Researcher: The target is an AraC effector-binding domain-containing protein from the Terrabacteria group: MNYEIVELPERAIVGPVIRTGNDQPDCEQKIGGLWARFMGEGLDRSIPGTRVEPYGCFGLYFDYNMTEQTYAMIVGCETTDAAPEGLGSCTIPAGRYAKFEIKNGDVKSSVIEVWNDIWADKELAAQRAYTVDFEAYYPCDPAHADIDIFVALK

The starting design is a 70-residue minibinder: GIDVYDVFELIVEEFLDRGLPLDEFKDFAKEKFDEYKEKYGVEDQPNVEERLARFLEGYMEFSNIFRRRR

Folding the sequences together gives this model.
Amino acid sequence: MNYEIVELPERAIVGPVIRTGNDQPDCEQKIGGLWARFMGEGLDRSIPGTRVEPYGCFGLYFDYNMTEQTYAMIVGCETTDAAPEGLGSCTIPAGRYAKFEIKNGDVKSSVIEVWNDIWADKELAAQRAYTVDFEAYYPCDPAHADIDIFVALK
Amino acid sequence: GIDVYDVFELIVEEFLDRGLPLDEFKDFAKEKFDEYKEKYGVEDQPNVEERLARFLEGYMEFSNIFRRRR
Repeated sequence: MNYEIVELPERAIVGPVIRTGNDQPDCEQKIGGLWARFMGEGLDRSIPGTRVEPYGCFGLYFDYNMTEQTYAMIVGCETTDAAPEGLGSCTIPAGRYAKFEIKNGDVKSSVIEVWNDIWADKELAAQRAYTVDFEAYYPCDPAHADIDIFVALK
Repeated sequence: GIDVYDVFELIVEEFLDRGLPLDEFKDFAKEKFDEYKEKYGVEDQPNVEERLARFLEGYMEFSNIFRRRR
């Protein structure tokens, strides 16, 4: 999988928060529940002060615990307003990222395929900072989505 | 602890596992929420049938594609 190294500015994201891990048996349930809460409770429309261009929403992976093999996850919107009660926030640091582009892809299958490639790339693994990694979703039809995936670099 | 969204997840997972027709979901969801509300001590929720229906839609949209590959 090809990627471009880019320099990004700082970005603030607000949304519901969970903690899970790839080896936990309920990982898929927890991530699916997070998206279900974001979409089903209308959080994509009700979080105040959101920027909706170029990306409509984000999925963040952060606060990695390497001993437990867990991480925190937010699904949310870009905003500098304070998080409403019951929601959390995460600042994506300014810095270097490996950018993977998905064009006109099926959302779930394309995202999983890119993550599998990221995990298999030993050269990339040596460069990962594990600060904040994220998926940035253009406003889109889920069957024909444009998505950028960013992996933080040292 | 178990919160309202944990209960929503349990209800949706159970419904999908049973393979019931979608038009049965609201009755199923109401019955299961009343049961699990007492079992887990979560607060009653306004419009729970409608909220659970929207929760199911979001869950199916993101989960069904993933499950087909597993």

How does it sit?

Modeller: Every structure and binding outcome here is computed, not measured. The binder lays helices 1 and 3 against the target helix spanning E28 to E41. Binder F55, Y59 and F62 cover its middle, Y5 and R51 engage target E41, and D6 and E9 pair with target K30.

Researcher: Binder E9 also hydrogen-bonds to target Q29 and touches G33. Does E9L give better affinity?

Modeller: Yes, far better predicted affinity, making this mutant the incumbent. Leucine rests against target Q29 and K30, suggesting that covering their side-chain carbons is worth more than an exposed salt bridge.

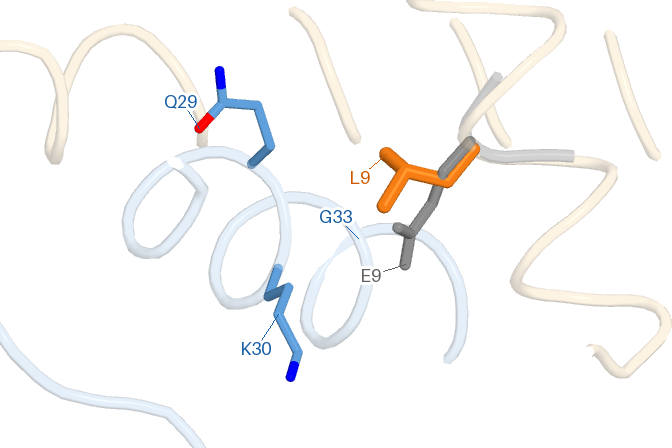
E9L beside target Q29, K30 and G33, with the old side chain gray, the new one orange and target residues blue. In every panel, a dashed line is a polar contact in that particular model; the text counts only contacts that most of the models share.

Researcher: Binder Y5 lies against target R37 and hydrogen-bonds to E41, while loop residue R67 grazes target E28. Should I expect Y5N/R67L to boost binding?

Modeller: No, expect a steep decline, with no reliable pose. Asparagine may be too short to replace the ring, though either mutation could be responsible.

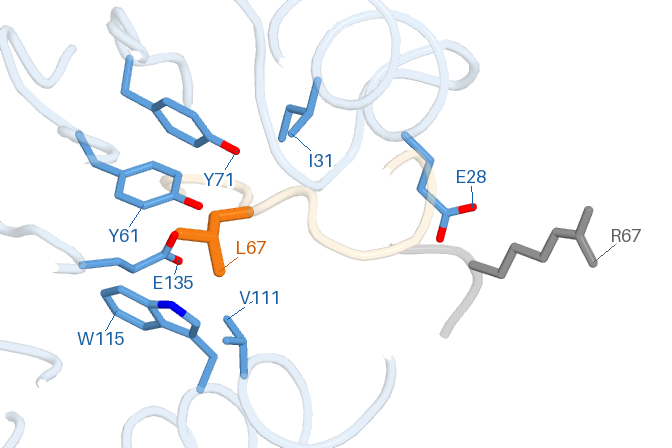
R67L, overlaid on the earlier pose, near target E28, I31 and W115.

Researcher: Binder R51 pairs with target E41, E61 brushes target K108 and P142, and F66 now meets target I31 and W35. Tighter or looser after R51Y/E61D/F66V?

Modeller: Much looser, as modelled, and the placement is uncertain. Removing both a salt bridge and a large hydrophobic ring plausibly costs too much.

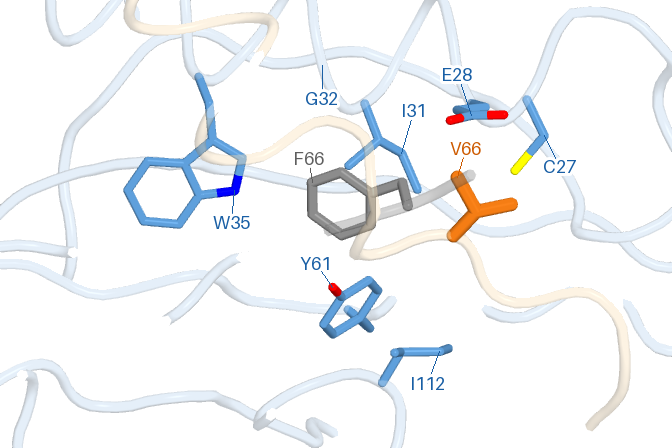
F66V beside target E28, I31 and W35.

Researcher: Binder E13 touches target Q29, and I65 touches target V107 and K108. Is E13V/I65L likely to hurt the interaction?

Modeller: No, it is predicted to help, and both mutations carry forward. V13 keeps target Q29, while L65 adds target W35 and V111. Broader hydrophobic contact may explain it, but neither mutation is tested alone.

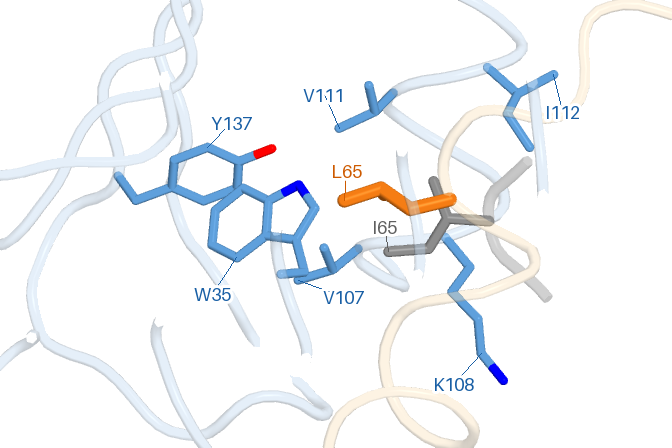
I65L among target W35, V107, K108 and V111.

Researcher: Binder loop residue R68 hydrogen-bonds to target N22 and leans on W119. Assume R68K is introduced. Is binding predicted to drop?

Modeller: No, it is predicted to stay about level, so the incumbent stays. The binder shifts and lysine finds target I112, while L65 and F66 shed some contacts. Arginine's particular interactions seem dispensable.

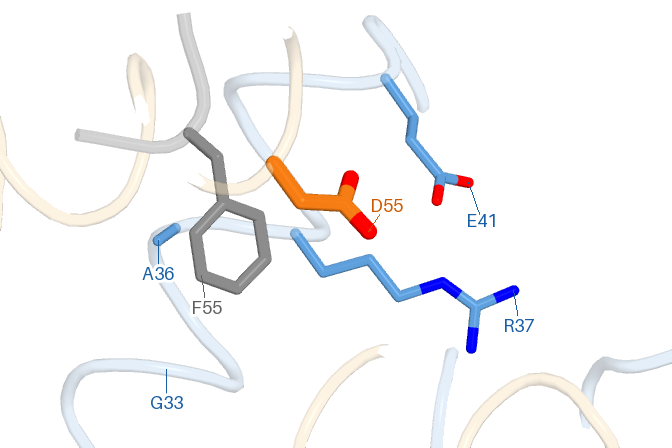
R68K near target I112 and N116, with the old binder overlaid on the new pose.

Researcher: Binder V13 touches target Q29, and F55 covers target G33, A36 and R37. What about V13Y/F55D?

Modeller: That mutant belongs before R68K, against the same incumbent, and binding is predicted to drop sharply. No dependable pose emerges. Aspartate probably suits the flat, nonpolar patch poorly, although V13Y may contribute.

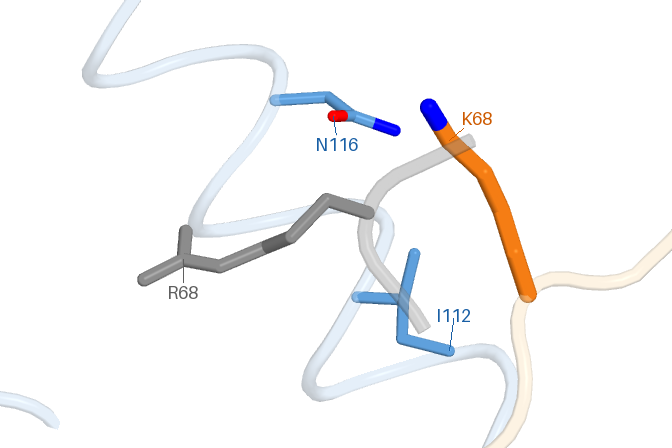
R68K beside target I112 and N116, with the old binder laid onto the new pose.

Researcher: Binder R54 hydrogen-bonds to the backbone of target G40, and V13 still touches target Q29. Should I expect V13Q/R54K to boost binding?

Modeller: No, expect a decline. Both new residues touch the same partners, but the hydrogen bond disappears and L9, L65 and R68 lose contacts. The cost may be spread across the interface.

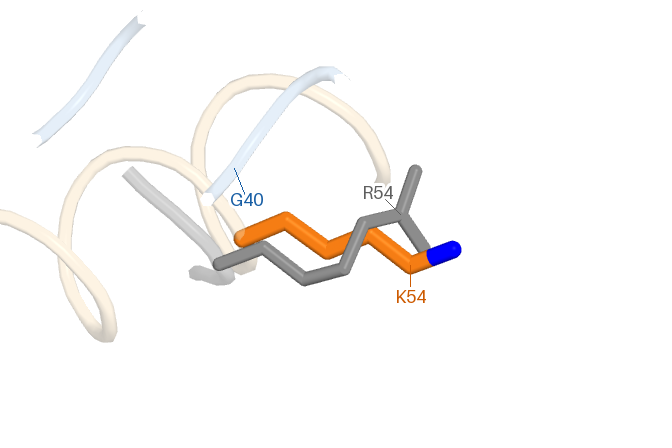
R54K beside target G40.

Researcher: Binder G58 scarcely reaches target A36, L65 sits among target W35, V107, K108 and V111, and R67 touches target E28. Tighter or looser after G58V/L65N/R67M?

Modeller: Tighter, by prediction, and this becomes the incumbent. In a shifted pose, V58 meets target A36 and M39, N65 forms a backbone-to-backbone hydrogen bond with target K108, and M67 keeps target E28. Binder F62 gains target I31 and G32. Valine may fill a gap left by glycine, but the credit cannot be divided.

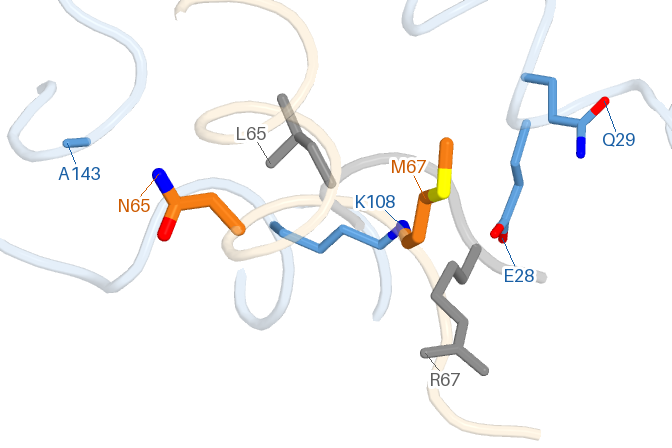
L65N/R67M near target E28, Q29, K108 and A143, with the old binder overlaid on the new pose.

Researcher: Binder F55 covers target G33, A36 and R37, and F66 now meets target V107, K108 and P142. Is F55N/F66W likely to hurt?

Modeller: Yes, it is predicted to hurt. The pose moves, with N55 touching target A36 and hydrogen-bonding to E41, and W66 meeting target V111. The added polar contact apparently cannot repay the lost packing.

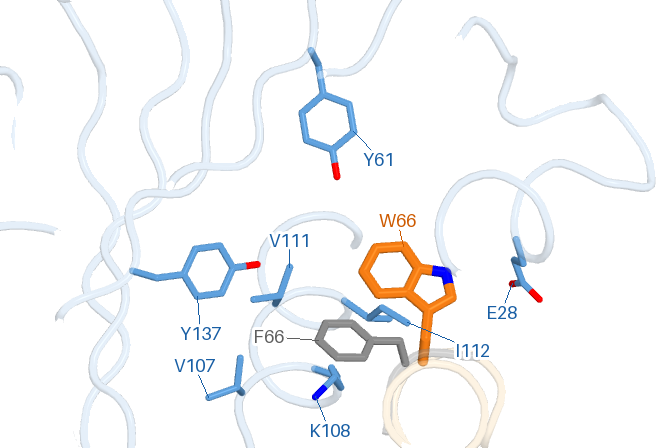
F66W among target V107, K108 and V111.

Researcher: Binder Y5 holds target R37 and E41, beside F55 on the G33, A36 and R37 patch. Assume Y5F/F55A is introduced. Is binding predicted to drop?

Modeller: Yes, predicted to drop a long way. F5 still packs but cannot hydrogen-bond to target E41, A55 hardly reaches target A36, and the shifted binder loses L9's contacts. The missing hydroxyl and missing ring could both matter.

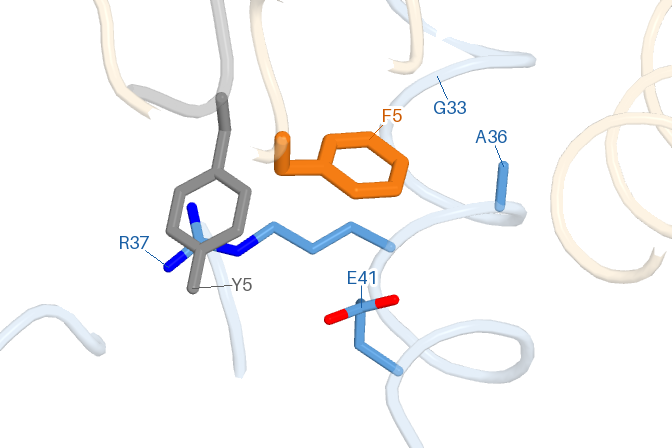
Y5F beside target A36, R37 and E41.

Researcher: Binder N65 and R68 make backbone hydrogen bonds with target K108 and E28, respectively. Does changing them along with F55, in F55A/N65Y/R68G, give better affinity than the incumbent has?

Modeller: No, far poorer predicted affinity. Y65 finds target V107 in an altered pose, but A55 and G68 only skim the surface, and Y5 loses its hydrogen bond. Uncovering the patch under F55 is again a plausible cause.

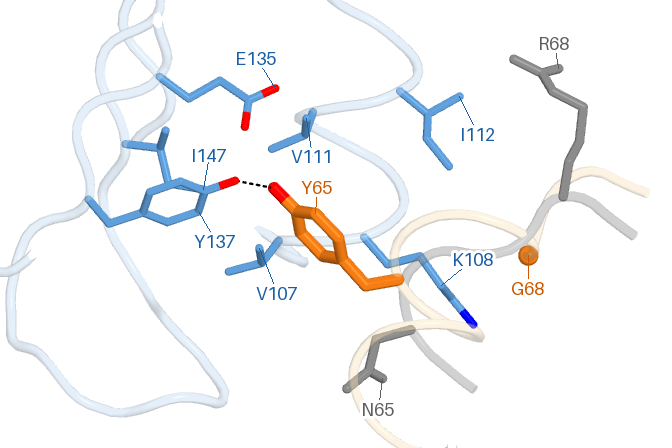
N65Y/R68G near target V107, K108 and I112.

Researcher: Binder Y5 and F55 both lean on target R37. Should I expect Y5A/F55L to boost binding?

Modeller: No, expect a severe decline, without a trustworthy pose. Keeping position 55 hydrophobic seems insufficient when both rings are gone.

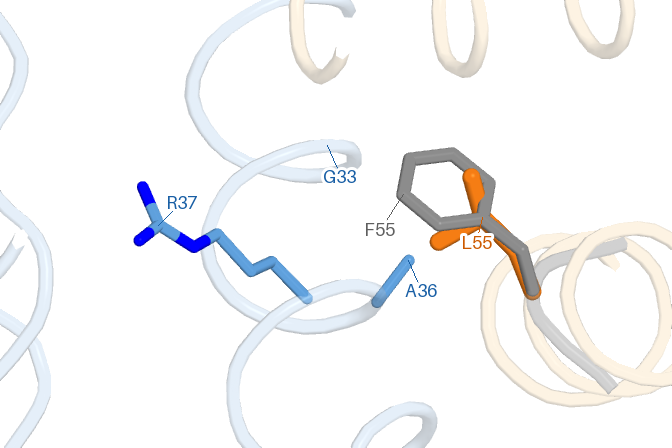
F55L, overlaid on the earlier pose, beside target G33, A36 and R37.

Researcher: Binder F66 rests on target V107, K108 and P142. Tighter or looser after F66R?

Modeller: Neither, really, in the prediction, so F66 stays. The binder shifts, arginine only brushes target I31, Y61 and I112, and F62 loses some packing. The contacts don't explain the tolerance, but the ring appears optional.

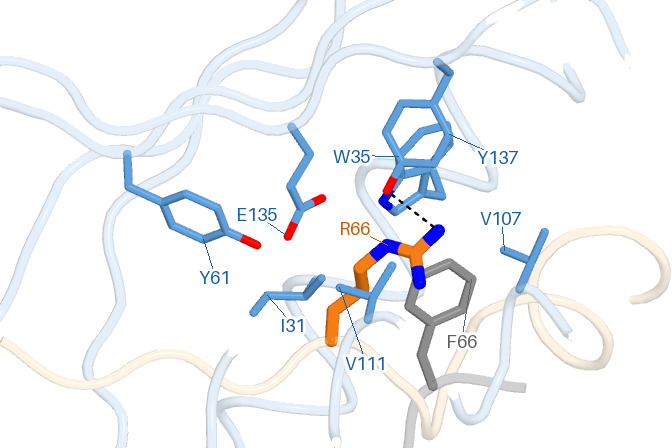
F66R near target I31, W35 and Y61, with the old binder overlaid on the new pose.

Researcher: Binder Y59 lies over target Q29 and G32, with F66 still by target V107. Is Y59I/F66L likely to hurt?

Modeller: Yes, it is expected to hurt badly, and no clear pose emerges. Since position 66 tolerates arginine, Y59I is the likelier cause. Branched isoleucine may fit over a glycine less well than a flat ring.

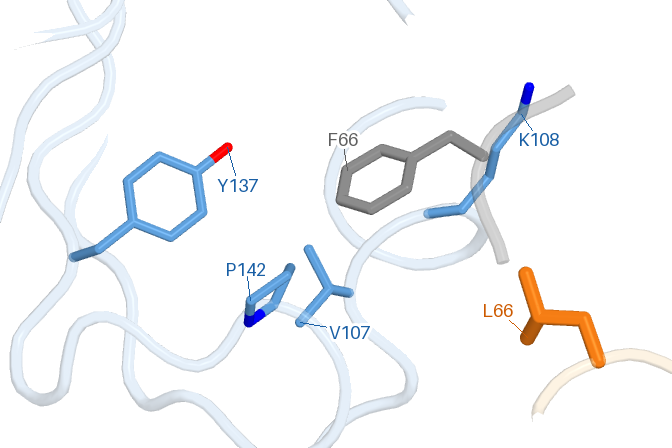
F66L, overlaid on the earlier pose, near target V107, K108 and P142.

Researcher: Assume Y5G alone replaces the binder tyrosine on target R37 and E41. Is binding predicted to drop?

Modeller: Yes, predicted to drop heavily. Glycine barely reaches target R37, and the pose shifts. A new salt bridge from binder D3 to R37 does not compensate. This isolates position 5, where glycine removes packing and a hydrogen bond and may also loosen helix 1.

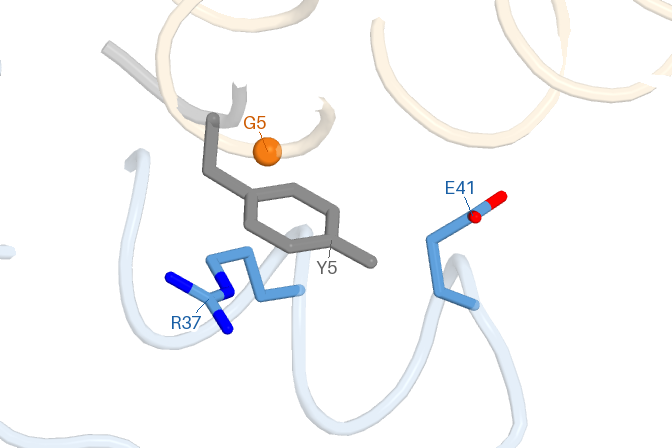
Y5G beside target R37 and E41.

Researcher: Binder L9 covers target Q29 and K30, and F66 touches target V107, K108 and P142. Does L9Y/F66Y give better affinity?

Modeller: No, much poorer modelled affinity. Y9 finds no lasting contact, Y66 moves to target W35 and Y137, and Y5 loses its hydrogen bond as the binder shifts. Tyrosine may be too bulky at position 9, though its effect is not isolated.

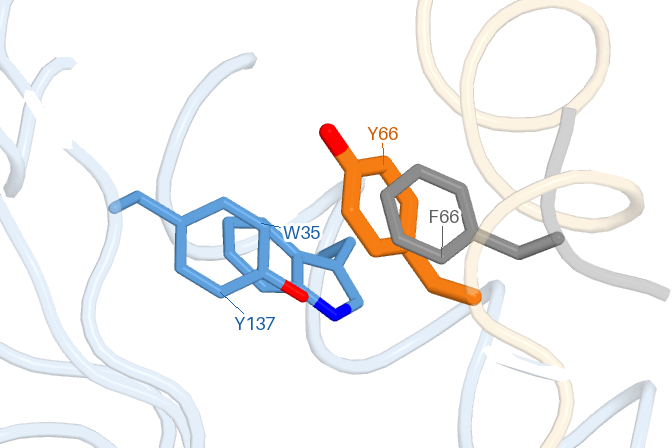
F66Y beside target W35 and Y137, with the old binder overlaid on the new pose.

Researcher: Binder R54, N65 and M67 contact target G40, K108 and E28, respectively. Should I expect R54H/N65W/M67I to boost binding?

Modeller: No, expect a large decline. In a shifted pose, H54 keeps target G40, W65 meets target K108 and A143, and I67 grazes target I112. Losing the backbone hydrogen bond at 65 and the packing at 67 may contribute.

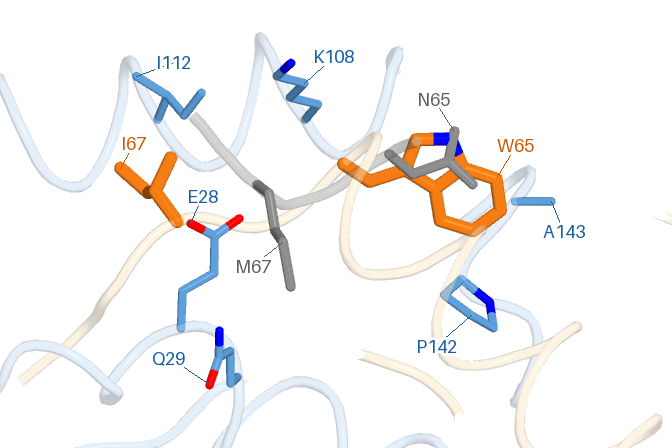
N65W/M67I near target E28, K108, I112 and A143.

Researcher: Which design comes out best overall?

Modeller: The one carrying E9L/E13V/G58V/I65N/R67M, predicted to bind far better than the start: GIDVYDVFLLIVVEFLDRGLPLDEFKDFAKEKFDEYKEKYGVEDQPNVEERLARFLEVYMEFSNNFMRRR

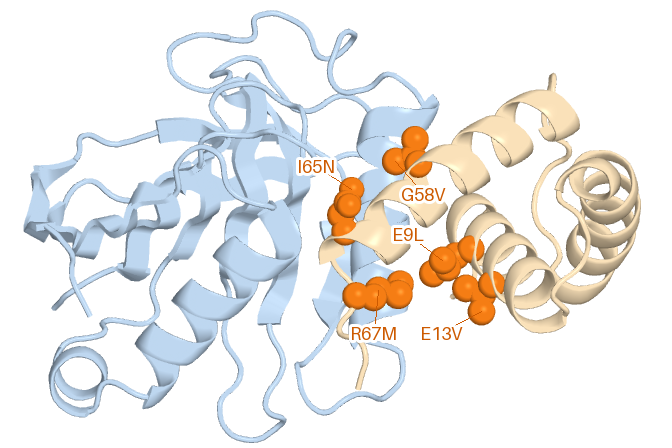
The final complex, with the target pale blue, the binder pale orange and side chains that differ from the start as orange spheres.

Researcher: What does this target want from a binder?

Modeller: The predictions favor hydrophobic coverage of the target helix from E28 to E41. The clearest cases are binder leucine at 9, over target Q29 and K30, and tyrosine at 5, against target R37 and hydrogen-bonded to E41. Combined mutations suggest keeping rings at binder 55 and 59, over target G33 and G32. The best design also has valines at 13 and 58, F62 against target W35, R51 paired with target E41 and R54 on target G40, though none is tested alone.

Binder positions 66 and 68 tolerate some change. The predictions argue against shrinking Y5 and, less directly, against small or polar residues at 55 or a bulky ring at 9.